Q: A tyrosine on one of the target's strands meets both a tryptophan and an aspartate of the starting binder. What are the two proteins?

The target, a bacterial YdhG-like domain-containing protein: MSGNKTKPNNVSVDEFLATVSQERADEARKIIAIMARITGEPAVMWGPSIIGFGSVHYKYDSGREGDMPLLGFSPRKASLTIYFMEGFDQYEDELAQLGKVRTSKGCLYVTKLTNIDIGVLTNMIESSYKLYIKT

The starting design, a 71-residue helical minibinder: MSEELKKIEKEIEELQEMLNDNDKYSLEEKQKAFKEFEKVTEEFAKKGGGTYILKWHEAYFEDELEELKAQ

Predicted structure:
């Protein structure tokens, strides 16, 4: 049955990365190093494809509760997807400097890390993390 | 939680189940469900509902739809 909430699981990140292309796995490990350094947290699989860092607990008035990562990304066939739940309104200048990317409401799609400025990306990830740790 | 918020939350849950289903629904059906998911989560937030997990799910479902469109 689907309807799963995103949850940490026991699948190792190394086992997951063995299922994607070598190039995508190499790129994913670079993002892992960045996010682990920023958060101080290890990479953990959340659901089938999300590599997440940190955890925050939430509880609704209805009694529904769960956990979610503070930062996360998914190495996909067509791109790396890096999640920015706050969207991109605050990142207009960074996006202009970042390189070849595509954005949606909450996703940054990077086809190839060599097409972007990794320093600019790192700054964006730090800014996103700071938004969530202040709550 | 008010009866209105409970009704909206139930609708959100139904949409989440549809969006998480990998077998029963076409891309077009999931795209329509996603647009409705965005609408009802915005309404939920405007009426005082919690939004944090819904923003995470919204980004994830959007990414899943982009993956399906690329196939």
């Amino acid at each position: 049955m689907s309807g799963n909430k995103t949850k940490p699981n026991n699948v190792s990140v190394d086992e997951f990365l063995a299922t994607v292309s070598q190039e995508r796995a190499d790129e994913a490990r670079k993002i892992i190093a960045i996010m682990a350094r920023i958060t101080g947290e290890p990479a953990v699989m959340w659901g089938p494809s999300i590599i997440g860092f940190g955890s925050v607990h939430y509880k609704y008035d209805s009694g529904r509760e769960g956990d979610m990562p503070l930062l996360g990304f998914s190495p996909r066939k067509a791109s790396l997807t890096i999640y920015f739940m706050e969207g991109f309104d605050q990142y207009e200048d960074e996006l202009a400097q970042l390189g070849k990317v595509r954005t949606s409401k909450g996703c940054l799609y990077v086809t190839k890390l060599t097409n972007i400025d990794i320093g600019v990306l790192t700054n964006m990830i730090e800014s996103s993390y700071k938004l969530y740790i202040k709550t | 939680m008010s009866e209105e918020l409970k009704k909206i939350e139930k609708e959100i849950e139904e949409l989440q189940e549809m969006l998480n289903d990998n077998d029963k629904y076409s891309l077009e059906e999931k795209q329509k469900a996603f647009k409705e998911f965005e609408k009802v989560t915005e309404e939920f937030a405007k009426k005082g509902g919690g939004t944090y997990i819904l923003k995470w799910h919204e980004a994830y479902f959007e990414d899943e739809l982009e993956e399906l469109k690329a196939q």

A: That tyrosine is the target's Tyr83, and the binder's third helix lies across it. All structures and effects on binding here are computed, not measured. Each trial is compared with the parent, the best design so far.

Q: What does E17K+E64D do?

A: Binder Glu17 grazes the target's N-terminus, and Glu64 forms a salt bridge with target Arg76. The pair comes out far behind in the prediction, with no reliable pose. Either the charge reversal or the shorter acid could be responsible.

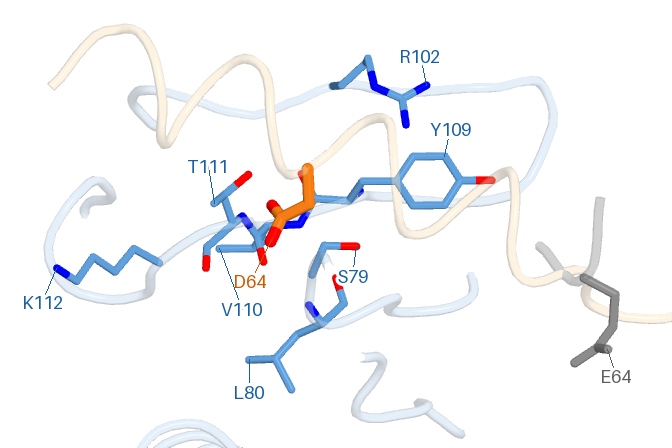
E64D laid onto the parent's pose near target Ser79, Arg102 and Tyr109, with the old side chain gray, the new one orange and target residues blue. In every panel, a dashed line is a polar contact in that particular model; the discussion ignores those that don't recur across predictions.

Q: And E62T?

A: Binder Glu62 hydrogen-bonds to target Ser104 and the Gly106 backbone. Threonine falls far behind in the prediction, and no convincing complex forms. A short, branched side chain probably cannot reach that loop, and it suits a helix less well.

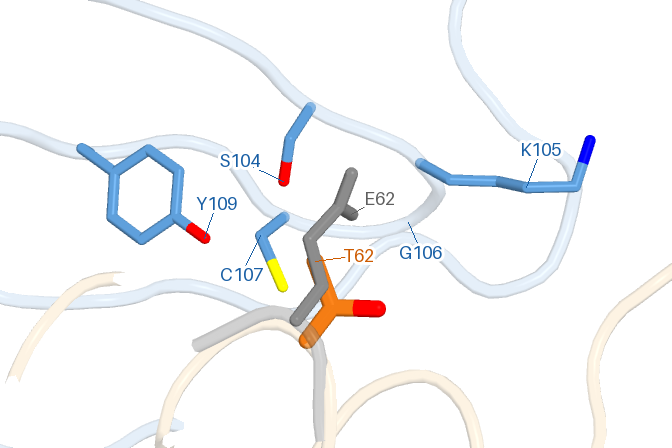
E62T beside target Ser104, Lys105 and Gly106.

Q: What about N20Y+E62Y?

A: Binder Asn20 skims target Gly3 and Asn4, while Glu62 holds Ser104. The prediction comes out level. Tyr20 lies against target Lys5 and Thr6; Tyr62 keeps the Ser104 hydrogen bond and packs on Lys105 and Tyr109. Reach may matter more than charge at 62.

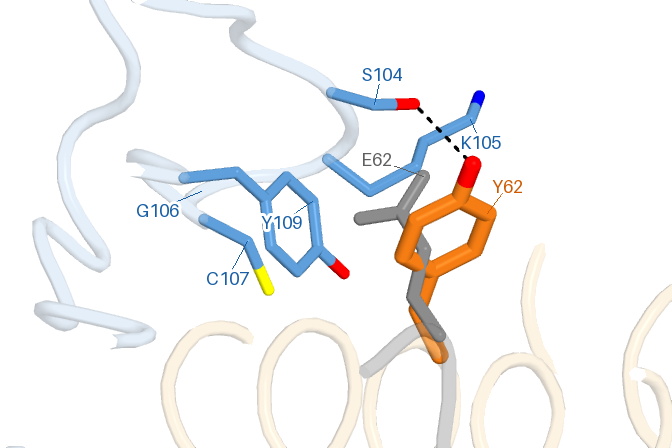
E62Y with target Ser104, Lys105 and Tyr109.

Q: How does A59F+E64M fare?

A: Binder Ala59 rests on target Gly106, and Glu64 pairs with Arg76. This variant comes out behind in the prediction. Phe59 adds target Met85 and Lys105, but Met64 hardly meets Arg76, and binder Glu66 loses target Arg102 and Tyr109. The rigid ring may nudge the helix, though neither replacement is isolated.

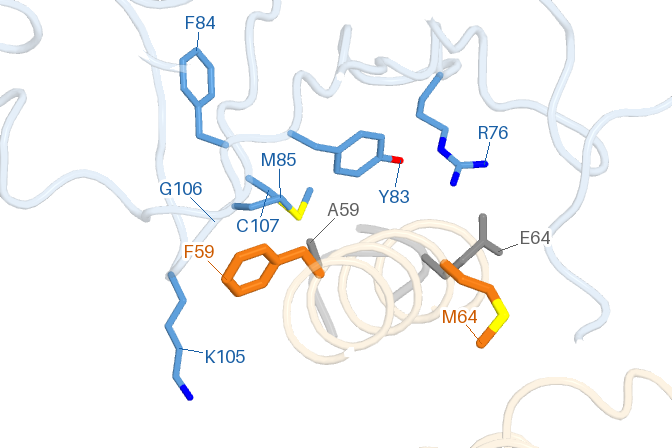
A59F+E64M near target Arg76, Met85, Lys105 and Gly106.

Q: What happens with E9V?

A: Binder Glu9, on the first helix, only brushes target Tyr60, Ser62 and Arg64. The prediction is essentially unchanged. Valine just grazes Ser62, so there was probably little to lose.

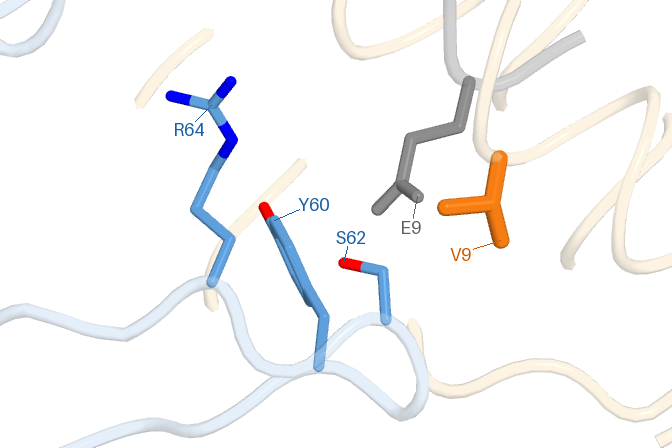
E9V near target Tyr60, Ser62 and Arg64.

Q: And A59P+Y60V?

A: Binder Ala59 sits on target Gly106, and binder Tyr60 on target Ile50. The prediction puts the pair far behind, without a trustworthy pose. Proline lacks the amide hydrogen a helix needs, and valine offers Ile50 less surface; either could do the damage.

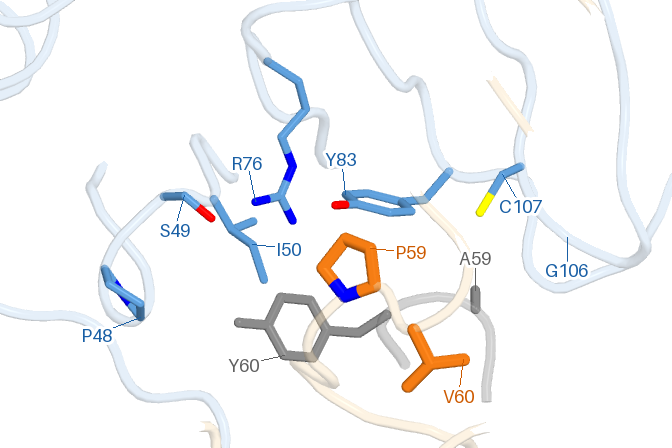
A59P+Y60V laid onto the parent's pose near target Ile50, Tyr83 and Gly106.

Q: What does E38D change?

A: Binder Glu38, on the second helix, has marginal contact with target Lys105. The result is a predicted tie. Asp38 makes a salt bridge with that lysine, but such pairs often add little when water competes for both charges.

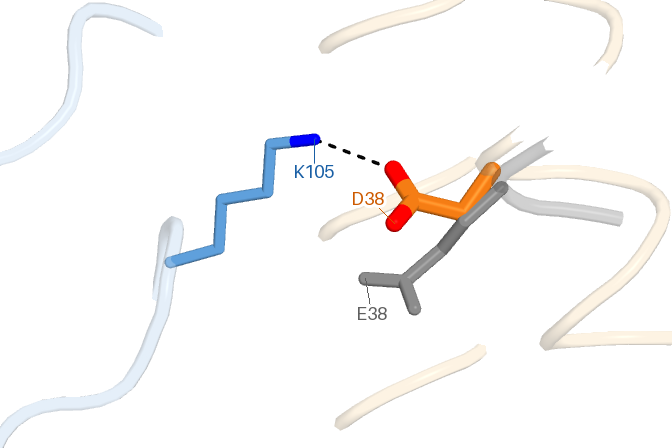
E38D with target Lys105.

Q: What about D21H+E67R?

A: Binder Asp21, in a loop, has no lasting target contact, and Glu67 lies against target Arg76. The prediction holds steady. His21 meets target Ser2, while Arg67 still packs on Arg76 despite their like charges. The new contact may offset the repulsion, or both may be minor.

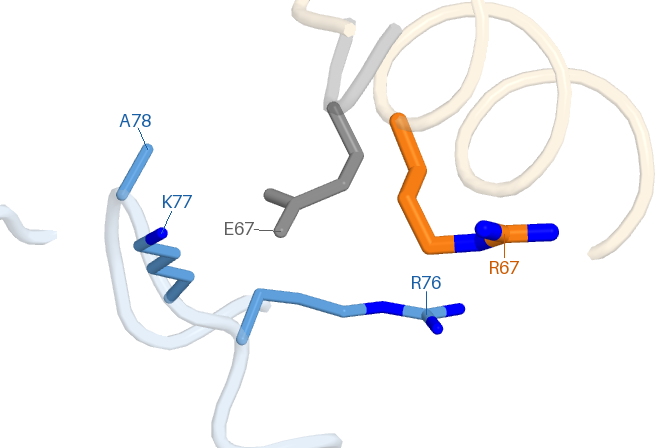
E67R near target Arg76, Lys77 and Ala78.

Q: And E9D+I53M?

A: Binder Glu9 is loosely near target Ser62 and Arg64, and Ile53 packs on target Tyr58, Tyr60 and Met68. The pair comes out even in the prediction. Asp9 bonds to Ser62 and Arg64, and Met53 keeps isoleucine's partners, so similar bulk seems to give a similar fit.

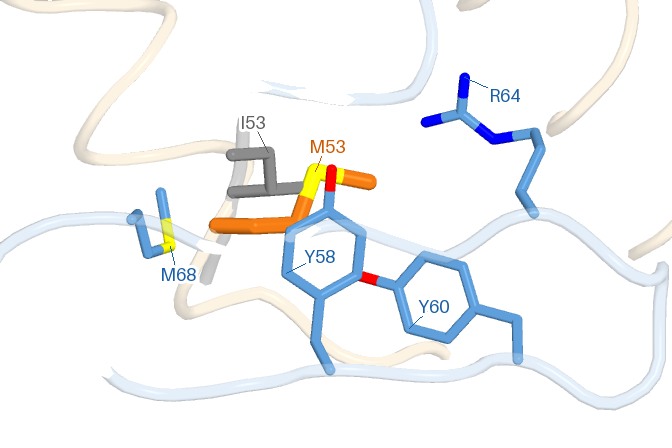
I53M among target Tyr58, Tyr60 and Met68.

Q: What does I53A do?

A: It trims the binder side chain lying on target Tyr58, Tyr60 and Met68. It comes out ahead in the prediction and becomes the parent. Ala53 touches only Tyr58, but binder Tyr52 and Trp56 now hydrogen-bond to the backbone of target Pro69, and binder Phe44 reaches target Tyr60. Less bulk probably lets the helix settle closer.

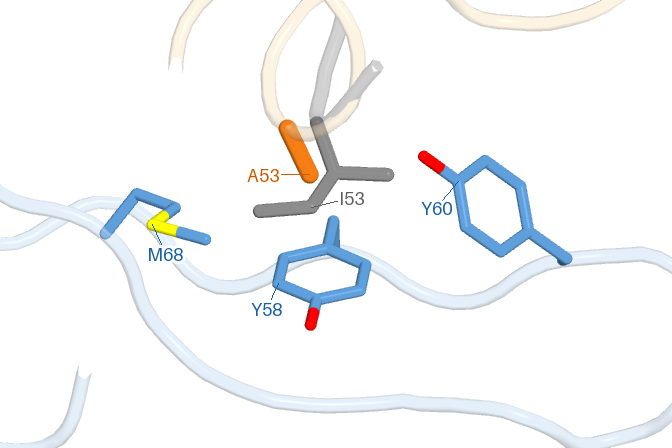
I53A beside target Tyr58, Tyr60 and Met68.

Q: How does E9G+E64R fare?

A: In this parent, binder Glu9 engages target Tyr60, Ser62 and Arg64, and binder Glu64 still pairs with Arg76. The variant lands behind in the prediction. Gly9 loses those contacts, and the arginine at binder position 64 faces target Arg76. Repulsion or a floppier first helix could each explain it.

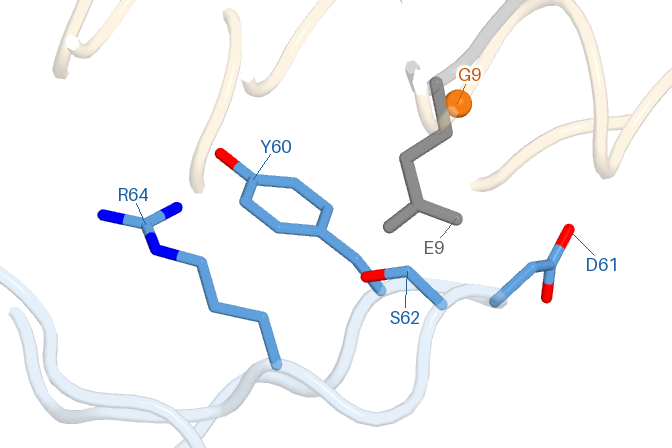
E9G near target Tyr60, Ser62 and Arg64.

Q: And D63E?

A: Binder Asp63 has a salt bridge to target Arg76 and hydrogen bonds to Thr81 and Tyr83. Glutamate comes out far behind in the prediction. It keeps those bonds, while binder Ala59 loses target Gly106 and Glu66 loses Tyr109. The extra methylene probably props the helix away from the strands.

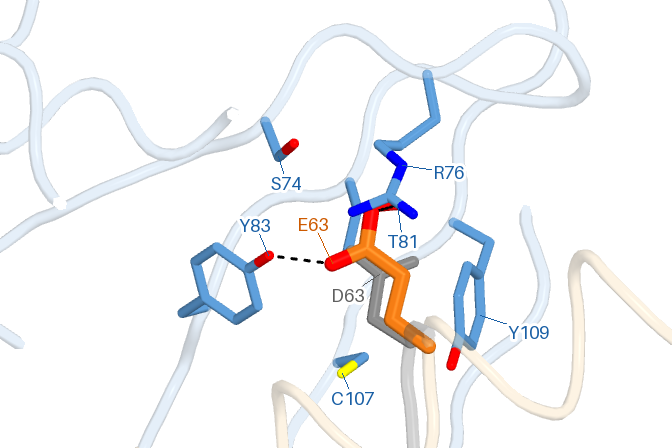
D63E with target Arg76, Thr81 and Tyr83.

Q: What about E62K+D63S?

A: Binder Glu62 bonds to target Ser104, and Asp63 to Arg76, Thr81 and Tyr83. The prediction is about the same. Lys62 packs on Ser104 and Cys107, and Ser63 keeps a hydrogen bond to Tyr83. Neither negative charge appears essential, although the replacements could be compensating for each other.

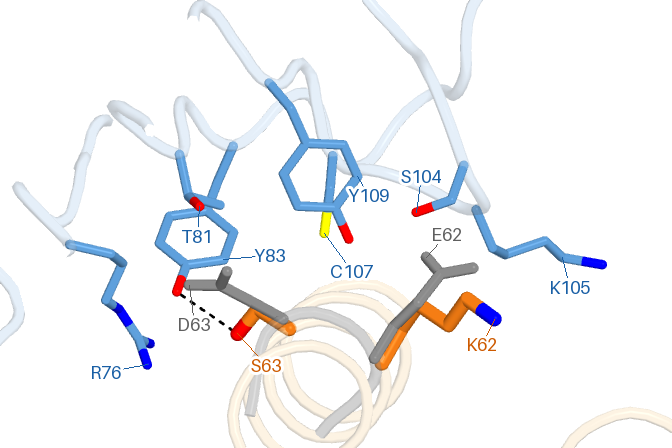
E62K+D63S near target Thr81, Tyr83, Ser104 and Cys107.

Q: And A59M+D63S?

A: Binder Ala59 touches just target Gly106, while Asp63 sits among Arg76, Thr81 and Tyr83. The pair comes out ahead in the prediction, and both replacements carry forward. Met59 spreads over target Tyr83, Met85 and Gly106, and Ser63 hydrogen-bonds to Arg76 and Thr81. Flexible methionine may fit this hydrophobic patch better than phenylalanine, but the credit cannot be divided.

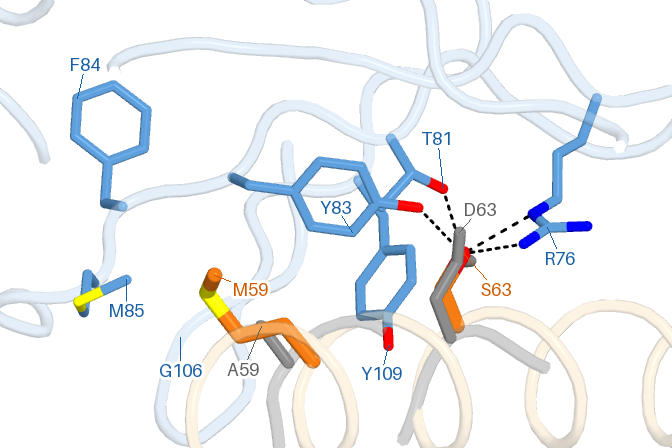
A59M+D63S with target Arg76, Thr81, Tyr83, Met85 and Gly106.

Q: What happens with E62A+E67L?

A: Binder Glu62 holds target Ser104, and Glu67 now packs on Arg76 and bonds to the backbone of Lys77 and Ala78. The design drops far behind in the prediction. Ala62 touches only Lys105, and Leu67 scarcely reaches Arg76. Neither side chain can hydrogen-bond, so the helix plausibly loses its hold on both loops.

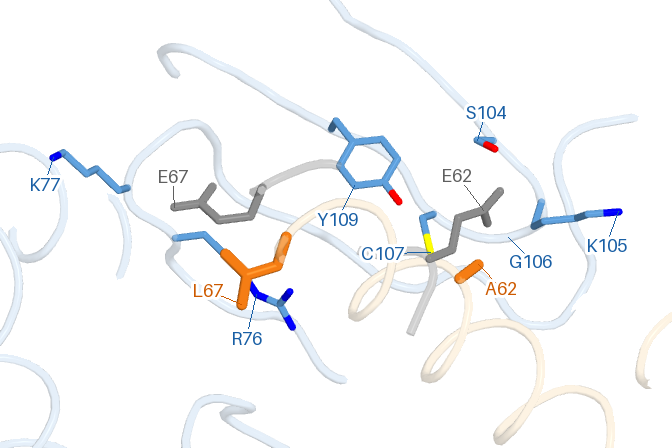
E62A+E67L near target Arg76, Lys77, Ser104 and Lys105.

Q: And H57N+E64V?

A: Binder His57 bonds to target Asn4 and packs on Met68, and Glu64 pairs with Arg76. The prediction places this variant ahead, making it the parent. Asn57 hydrogen-bonds to target Asn4 and Thr6, Val64 only grazes Arg76, and the binder's first helix gains contact with target Met1. A better fit to the N-terminal tail may be the reason, though neither replacement is isolated. The salt bridge at 64 is dispensable here.

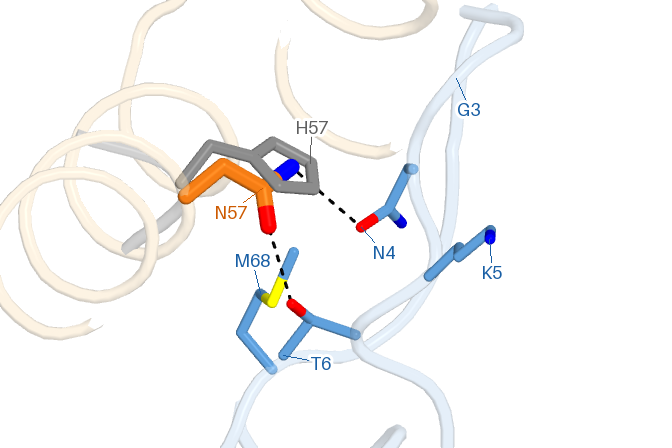
H57N near target Asn4, Thr6 and Met68.

Q: Which design is best overall?

A: That one, carrying I53A+H57N+A59M+D63S+E64V. It comes out far ahead of the start in the prediction, with a confidently modelled interface.

Its sequence: MSEELKKIEKEIEELQEMLNDNDKYSLEEKQKAFKEFEKVTEEFAKKGGGTYALKWNEMYFESVLEELKAQ

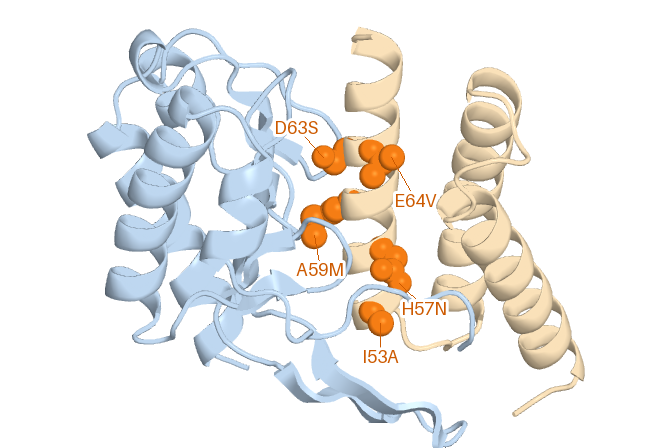
The final complex, with the target pale blue, the binder pale orange and side chains that differ from the start as orange spheres.

Q: What does this target want from a binder?

A: The predictions favor a helix lying close against the strands. Binder Tyr52 and Trp56, never varied, cover target Met68 and Met85 and bond to the Pro69 backbone, while binder Tyr60 covers target Ile50. Around them, the favored side chains are small at 53, flexible and hydrophobic at 59, and short and polar at 63, facing target Thr81 and Tyr83.

Binder position 62 seems to need enough length to reach target Ser104, whatever its charge. Asn57 bonds to the target's tail, Glu66 to its Arg102 and Glu67 to the backbone of its Lys77 and Ala78.

The predictions disfavor threonine at 62 and glutamate at 63. Proline or phenylalanine at 59, valine at 60, aspartate, methionine or arginine at 64, and leucine at 67 are suspect, though seen only in pairs. An added salt bridge at the rim brings no clear predicted gain; letting the helix sit snugly appears to matter more.